# Fitting a minibinder to RecX, one side chain at a time

This site on the regulatory protein RecX from Cellvibrio poses a mixed chemical problem. Greasy side chains lie among charged groups and amides, across helices and loops, so a binder has to cover nonpolar surface while giving the polar groups partners in place of water.

The target sequence: MEAESPKPSDIRFAAMNFLAMREHSAKELKEKLGRKYSAWPCLLDSVIQALIEQNLQSDERFATAFIAMRQRQGKGSQLIRLELRERGISAELIAACLDESDAEWQSLACDARRKRFGNQVPHDQRERARQMRFLQTRGFASRHIQQVFNAVDTDYC

The starting minibinder, 94 residues long: GDEDLKEEAKSYAKRALEALEKIKPRLKPEIFEEMEKLIKDLLASFDSSSPARKEKIVFLLKGIAGILEYLAGAPKSTDVNGAVEDIIDFVGRN

Computed backbone of the complex, before any changes:
Amino acid sequence: MEAESPKPSDIRFAAMNFLAMREHSAKELKEKLGRKYSAWPCLLDSVIQALIEQNLQSDERFATAFIAMRQRQGKGSQLIRLELRERGISAELIAACLDESDAEWQSLACDARRKRFGNQVPHDQRERARQMRFLQTRGFASRHIQQVFNAVDTDYC
Amino acid sequence: GDEDLKEEAKSYAKRALEALEKIKPRLKPEIFEEMEKLIKDLLASFDSSSPARKEKIVFLLKGIAGILEYLAGAPKSTDVNGAVEDIIDFVGRN
């Protein structure tokens, strides 16, 4: 006996419950819904397309919310770009949503350094290198990290 | 216990109705009225329901409340009528 096909409203209700919790990329939403509905891939794709057309799902809103969240967590633009790509956000949309201006990212990197290591300048080259490696691991670009330590060296950070 | 579940159902129904009022200007009147009636009927049926149905009622009201609250904050371009119709259709089959 063949399993009965789900109705579109079954999949839509499940999808809306995910979206009510937070924004999702289309890729992530499809993966979550696929845990239950992968046997009906055409129906699943049709439902996701309808949610996009209804503006219930938006990759742009997901990307905007995701970037803001990761910035608050002290993560750098290089890591955020990789994470957005993994979540299925197109390169064009990433470029549109992720503003990589030096002033903003230098400020965010400076804030992350202060939060982790305090307000004092690094006391020697070993400590400076340690702090730079921390920011690199957080995903900040080398030029923004260098700008932070140029500012620290001149007592501007 | 049943008293805890009933308080959850009442809380979610209240949240759902409050969210529905916020969406009302964006909804067709017949869709608003059908959604409102559905929420009230789910809650009203709680006491006479089996234990399994009581848990299902709480589950449905929780989902309805969460989705309606999301729709209340959704962009003006969002198809709120379509989304509420989907809720009504799903709940009517469950």

All structures and binding effects here come from computation, not measurement, and may be mistaken. Each variant carries one binder mutation and is compared with the baseline, the best design so far.

## D89->E

Problem: What does lengthening this acid in helix 4 do?

Solution: Computed binding goes down. D89 rests against target S9 and hydrogen-bonds to it, whereas E89 finds no steady partner and the binder sits differently. The charge is unchanged, so the extra reach may be at fault.

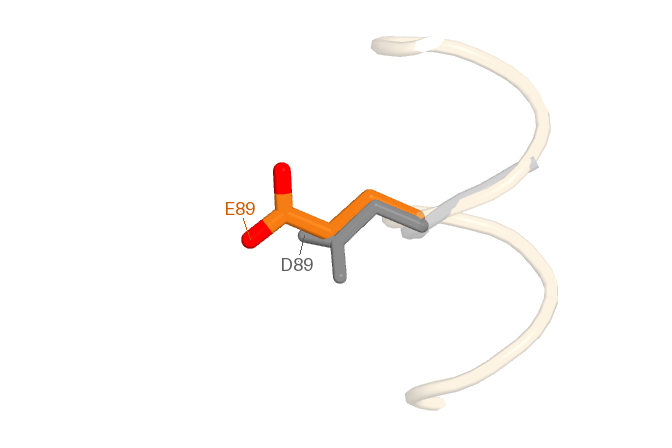
D89->E with the old binder laid onto the new pose, old side chain gray and new orange; no target residue (blue in other close-ups) is near enough to draw. Here and below, any dashes link polar atoms that lie close in one sampled model; the text goes by what most predictions agree on, which may be fewer bonds.

## R93->Q

Problem: Can a neutral amide replace this arginine in helix 4?

Solution: Predicted binding is far weaker. R93 lies against target K7, hydrogen-bonds to S9 and forms a salt bridge with D10. With glutamine, the binder cannot be placed reliably, probably because these contacts need arginine's length and positive charge.

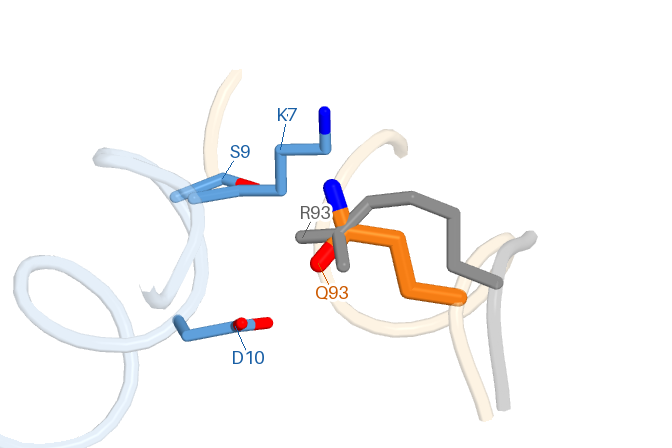
R93->Q laid onto the earlier design's pose, with target K7, S9 and D10.

## D79->Y

Problem: How does the binder's loop take an aromatic ring in place of an acid?

Solution: The variant is predicted to bind much worse. D79 holds target Q54 through packing, a backbone-to-backbone hydrogen bond and a further hydrogen bond. Tyrosine leaves no trustworthy binding arrangement, suggesting that its bulk disrupts this close polar fit.

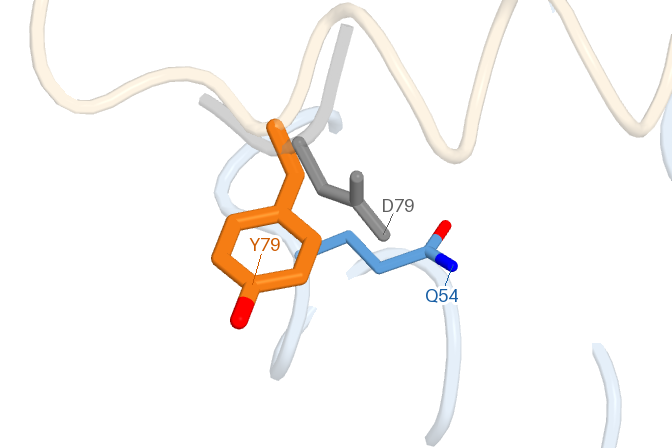
D79->Y beside target Q54.

## F90->L

Problem: Can leucine stand in for phenylalanine in helix 4?

Solution: Predicted affinity is far lower. F90 presses against target D10 and F13, and with leucine the binder's position becomes uncertain. Both side chains are greasy, so the ring's broad, flat face is probably what matters.

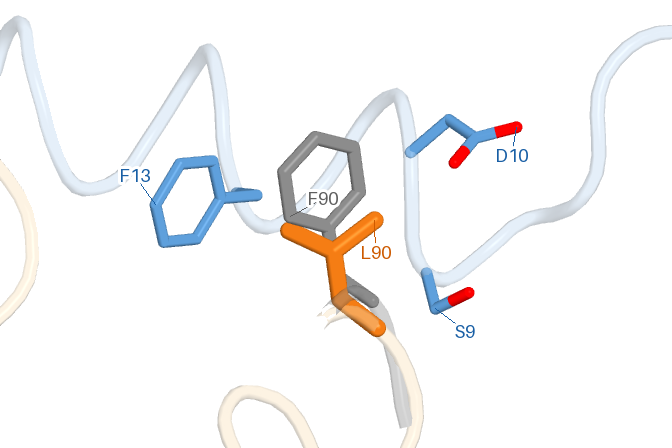
F90->L with target S9, D10 and F13.

## F90->Y

Problem: What if the same ring gains a hydroxyl?

Solution: Computed binding goes up, and Y90 joins the baseline. Tyrosine keeps the packing on target D10 and F13 and extends it to S9. No new hydrogen bond appears, so the gain may come from covering more of this partly polar patch.

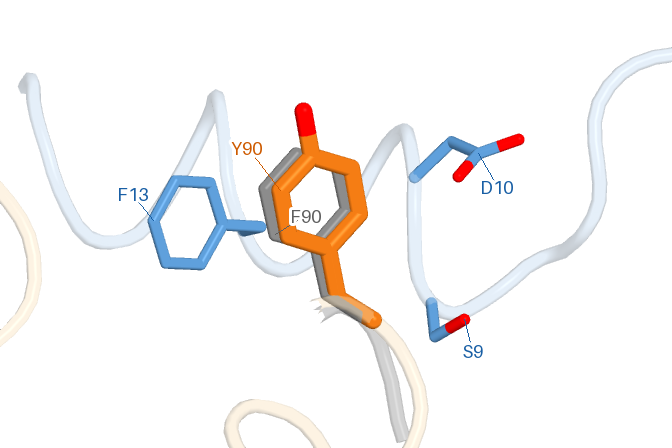
F90->Y with target S9, D10 and F13.

## S77->L

Problem: What happens when a loop serine becomes a larger, nonpolar residue?

Solution: Predicted binding is much weaker. S77 hydrogen-bonds to target N55, which leucine's side chain cannot do, and the variant yields no convincing complex. Losing the hydroxyl, adding bulk or both could be responsible.

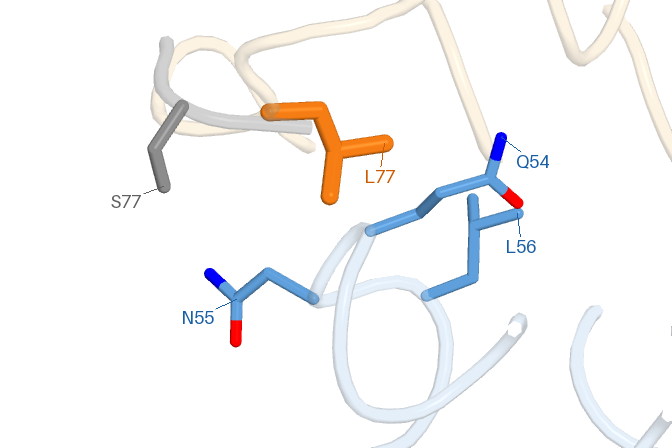
S77->L near target Q54, N55 and L56.

## Y90->H

Problem: How does a smaller, more polar ring fare at position 90?

Solution: It is predicted to bind worse. H90 still touches target D10 and F13 and adds a hydrogen bond to D10, but loses tyrosine's contact with S9. The new bond apparently does not repay the lost ring surface.

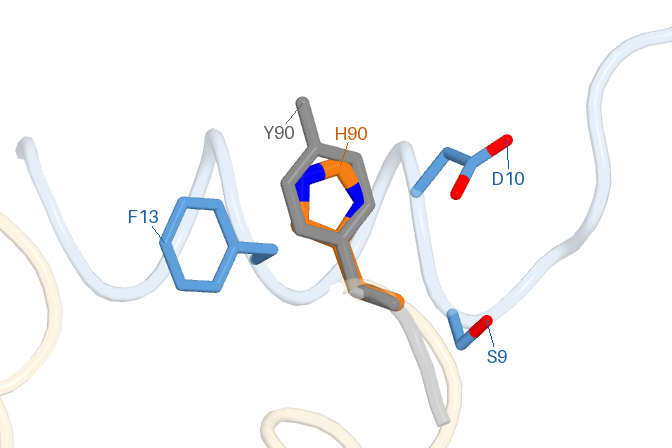
Y90->H with target S9, D10 and F13.

## T78->S

Problem: What does removing a methyl group from this loop residue do?

Solution: Computed binding drops sharply. Serine keeps threonine's hydrogen bond to the backbone of target N55 but no longer packs against L56. Elsewhere, binder I67 loses touch with target N17. The methyl likely helps seat the loop against the leucine.

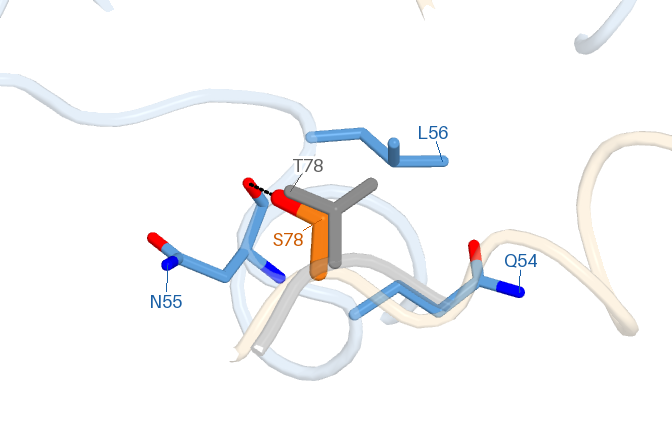
T78->S near target Q54, N55 and L56.

## F59->W

Problem: What comes of enlarging this ring in helix 3?

Solution: Predicted affinity is about the same, and the baseline keeps F59. Either ring leans on target F13, and tryptophan's extra surface finds no additional partner.

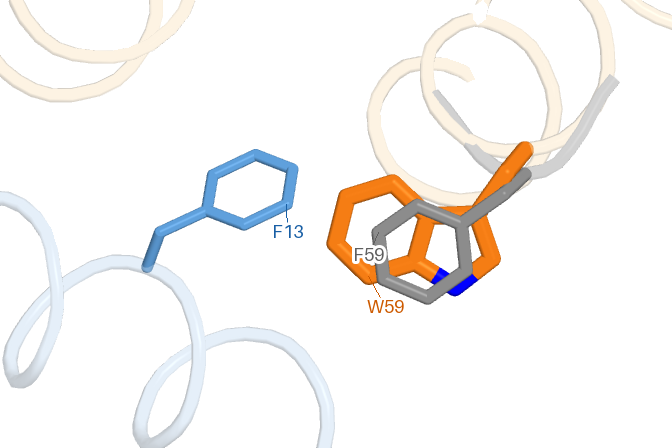
F59->W beside target F13.

## Y90->E

Problem: Can position 90 take an acid instead of a ring?

Solution: The variant is predicted to bind far worse, with no dependable placement on RecX. Glutamate gives up the ring that covers target S9, D10 and F13, and its negative charge probably repels D10 as well.

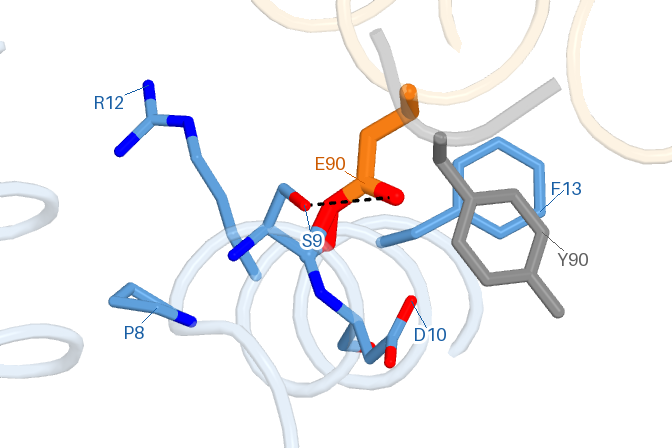
Y90->E with target P8, S9, D10, R12 and F13.

## I87->S

Problem: What if this isoleucine in helix 4 becomes small and polar?

Solution: Predicted affinity is much lower. I87 only grazes target F13 and M16, yet the serine variant has no clear binding mode. Such light contacts do not explain the loss; isoleucine may support the binder's own packing.

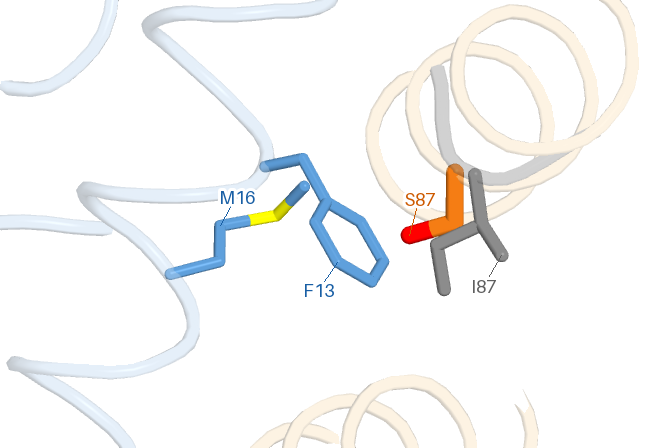
I87->S laid onto the earlier design's pose, with target F13 and M16.

## L71->K

Problem: How does helix 3 respond to lysine in place of leucine?

Solution: Computed binding falls steeply. L71 just brushes target L56, and with lysine the modelled complex becomes unreliable. That contact alone seems too slight to explain it, but burying a charge in nonpolar surroundings could.

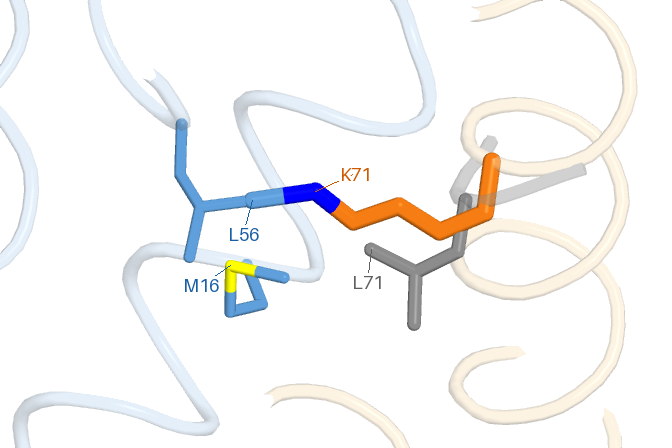
L71->K near target M16 and L56.

## A83->I

Problem: What does a bulkier nonpolar side chain do here in helix 4?

Solution: Predicted binding is weaker. I83 keeps alanine's contact with target L56 and also reaches Q54, while its neighbors rearrange. Binder D86 gains a hydrogen bond to target Q54. Binder Y70 gains one to target E23 and packs against L56, but loses its bond to the L56 backbone and its packing on L19. Binder I67 also leaves target N17. The added bulk seems to nudge the interface out of its better fit.

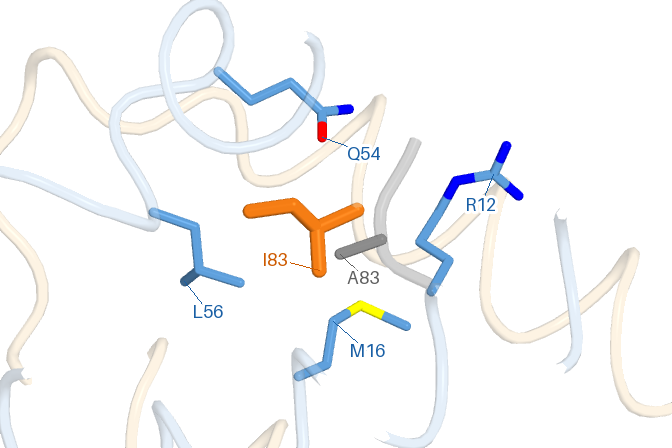
A83->I among target R12, M16, Q54 and L56.

## I67->Q

Problem: What happens when this isoleucine in helix 3 becomes an amide?

Solution: Predicted affinity is higher, so Q67 enters the baseline alongside Y90. Isoleucine simply packs against target F13, M16 and N17. Glutamine still lies on F13 and M16, and now hydrogen-bonds to N17 and the F13 backbone. Binder Y70 also gains packing on target M16 and a hydrogen bond to E23. A nonpolar stem with a polar tip plausibly suits this mixed surface.

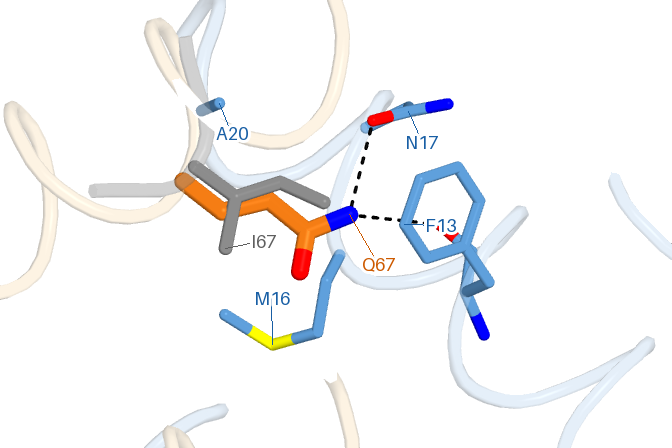
I67->Q with target F13, M16, N17 and A20.

## D79->N

Problem: Can this loop aspartate be exchanged for its neutral look-alike?

Solution: Computed binding goes down. N79 retains the backbone pairing and packing with target Q54 but loses the other hydrogen bond. With size nearly unchanged, the carboxylate appears to be the better partner for the target's amide.

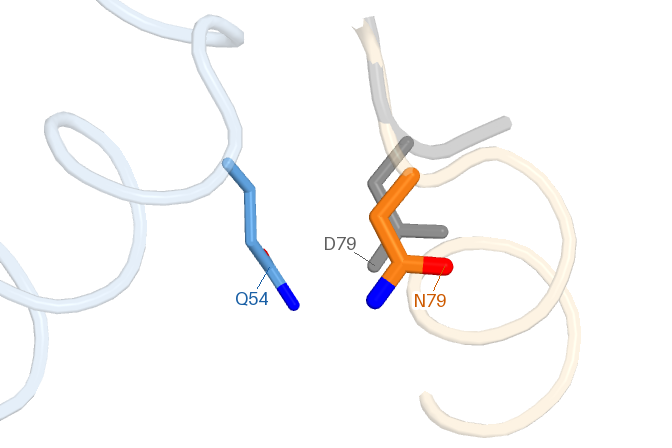
D79->N beside target Q54.

## A83->G

Problem: What if position 83 has no side chain at all?

Solution: The variant is predicted to bind much worse. Alanine's methyl sits against target L56, while glycine makes no lasting contact with the target. Its flexibility may also loosen helix 4.

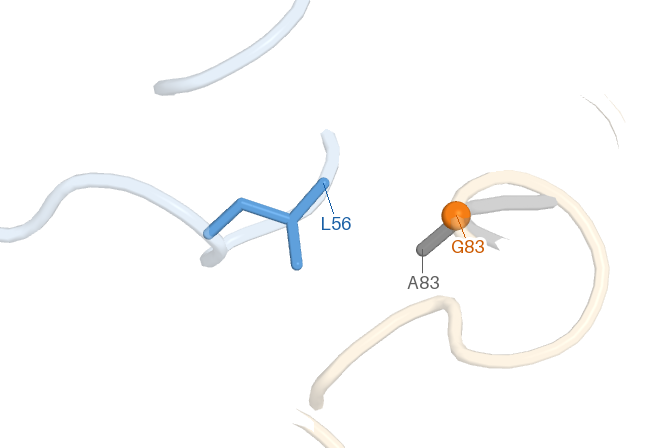
A83->G beside target L56.

## The resulting design

The best design carries F90->Y and I67->Q, and its predicted binding is far stronger than the starting design's, with a confidently modelled interface.

Its sequence: GDEDLKEEAKSYAKRALEALEKIKPRLKPEIFEEMEKLIKDLLASFDSSSPARKEKIVFLLKGIAGQLEYLAGAPKSTDVNGAVEDIIDYVGRN

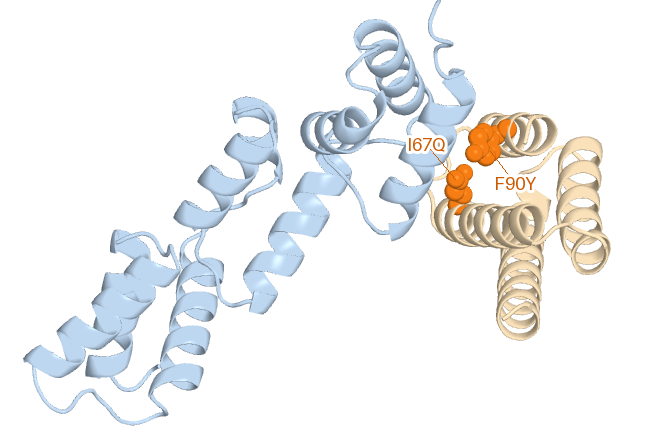
The whole final complex, with RecX pale blue, the binder pale orange and the side chains from I67->Q and F90->Y as orange spheres.

## What RecX wants from a binder

Around target F13, the predictions favor nonpolar coverage with polar edges. Binder position 90 does best with tyrosine, ahead of phenylalanine and histidine, and poorly with leucine or glutamate. Position 67 favors glutamine, which both packs and hydrogen-bonds, while position 59 accepts phenylalanine or tryptophan. Near target S9 and D10, the preference is for a long, positive R93 and a short, acidic D89 on the binder.

Along target Q54 to L56, the predictions favor compact binder residues: S77 for its hydroxyl, T78 for its hydroxyl and methyl, D79 for its carboxylate and A83 for a methyl that fits without crowding. Binder Y70 spans target residues including A20, E23 and R61, and binder D86 forms a salt bridge with target R12, though neither is tested by mutation.

The changes to avoid are bulky replacements in the binder's loop and polar or charged ones at I87 and L71, where predicted binding depends on residues that hardly meet the target.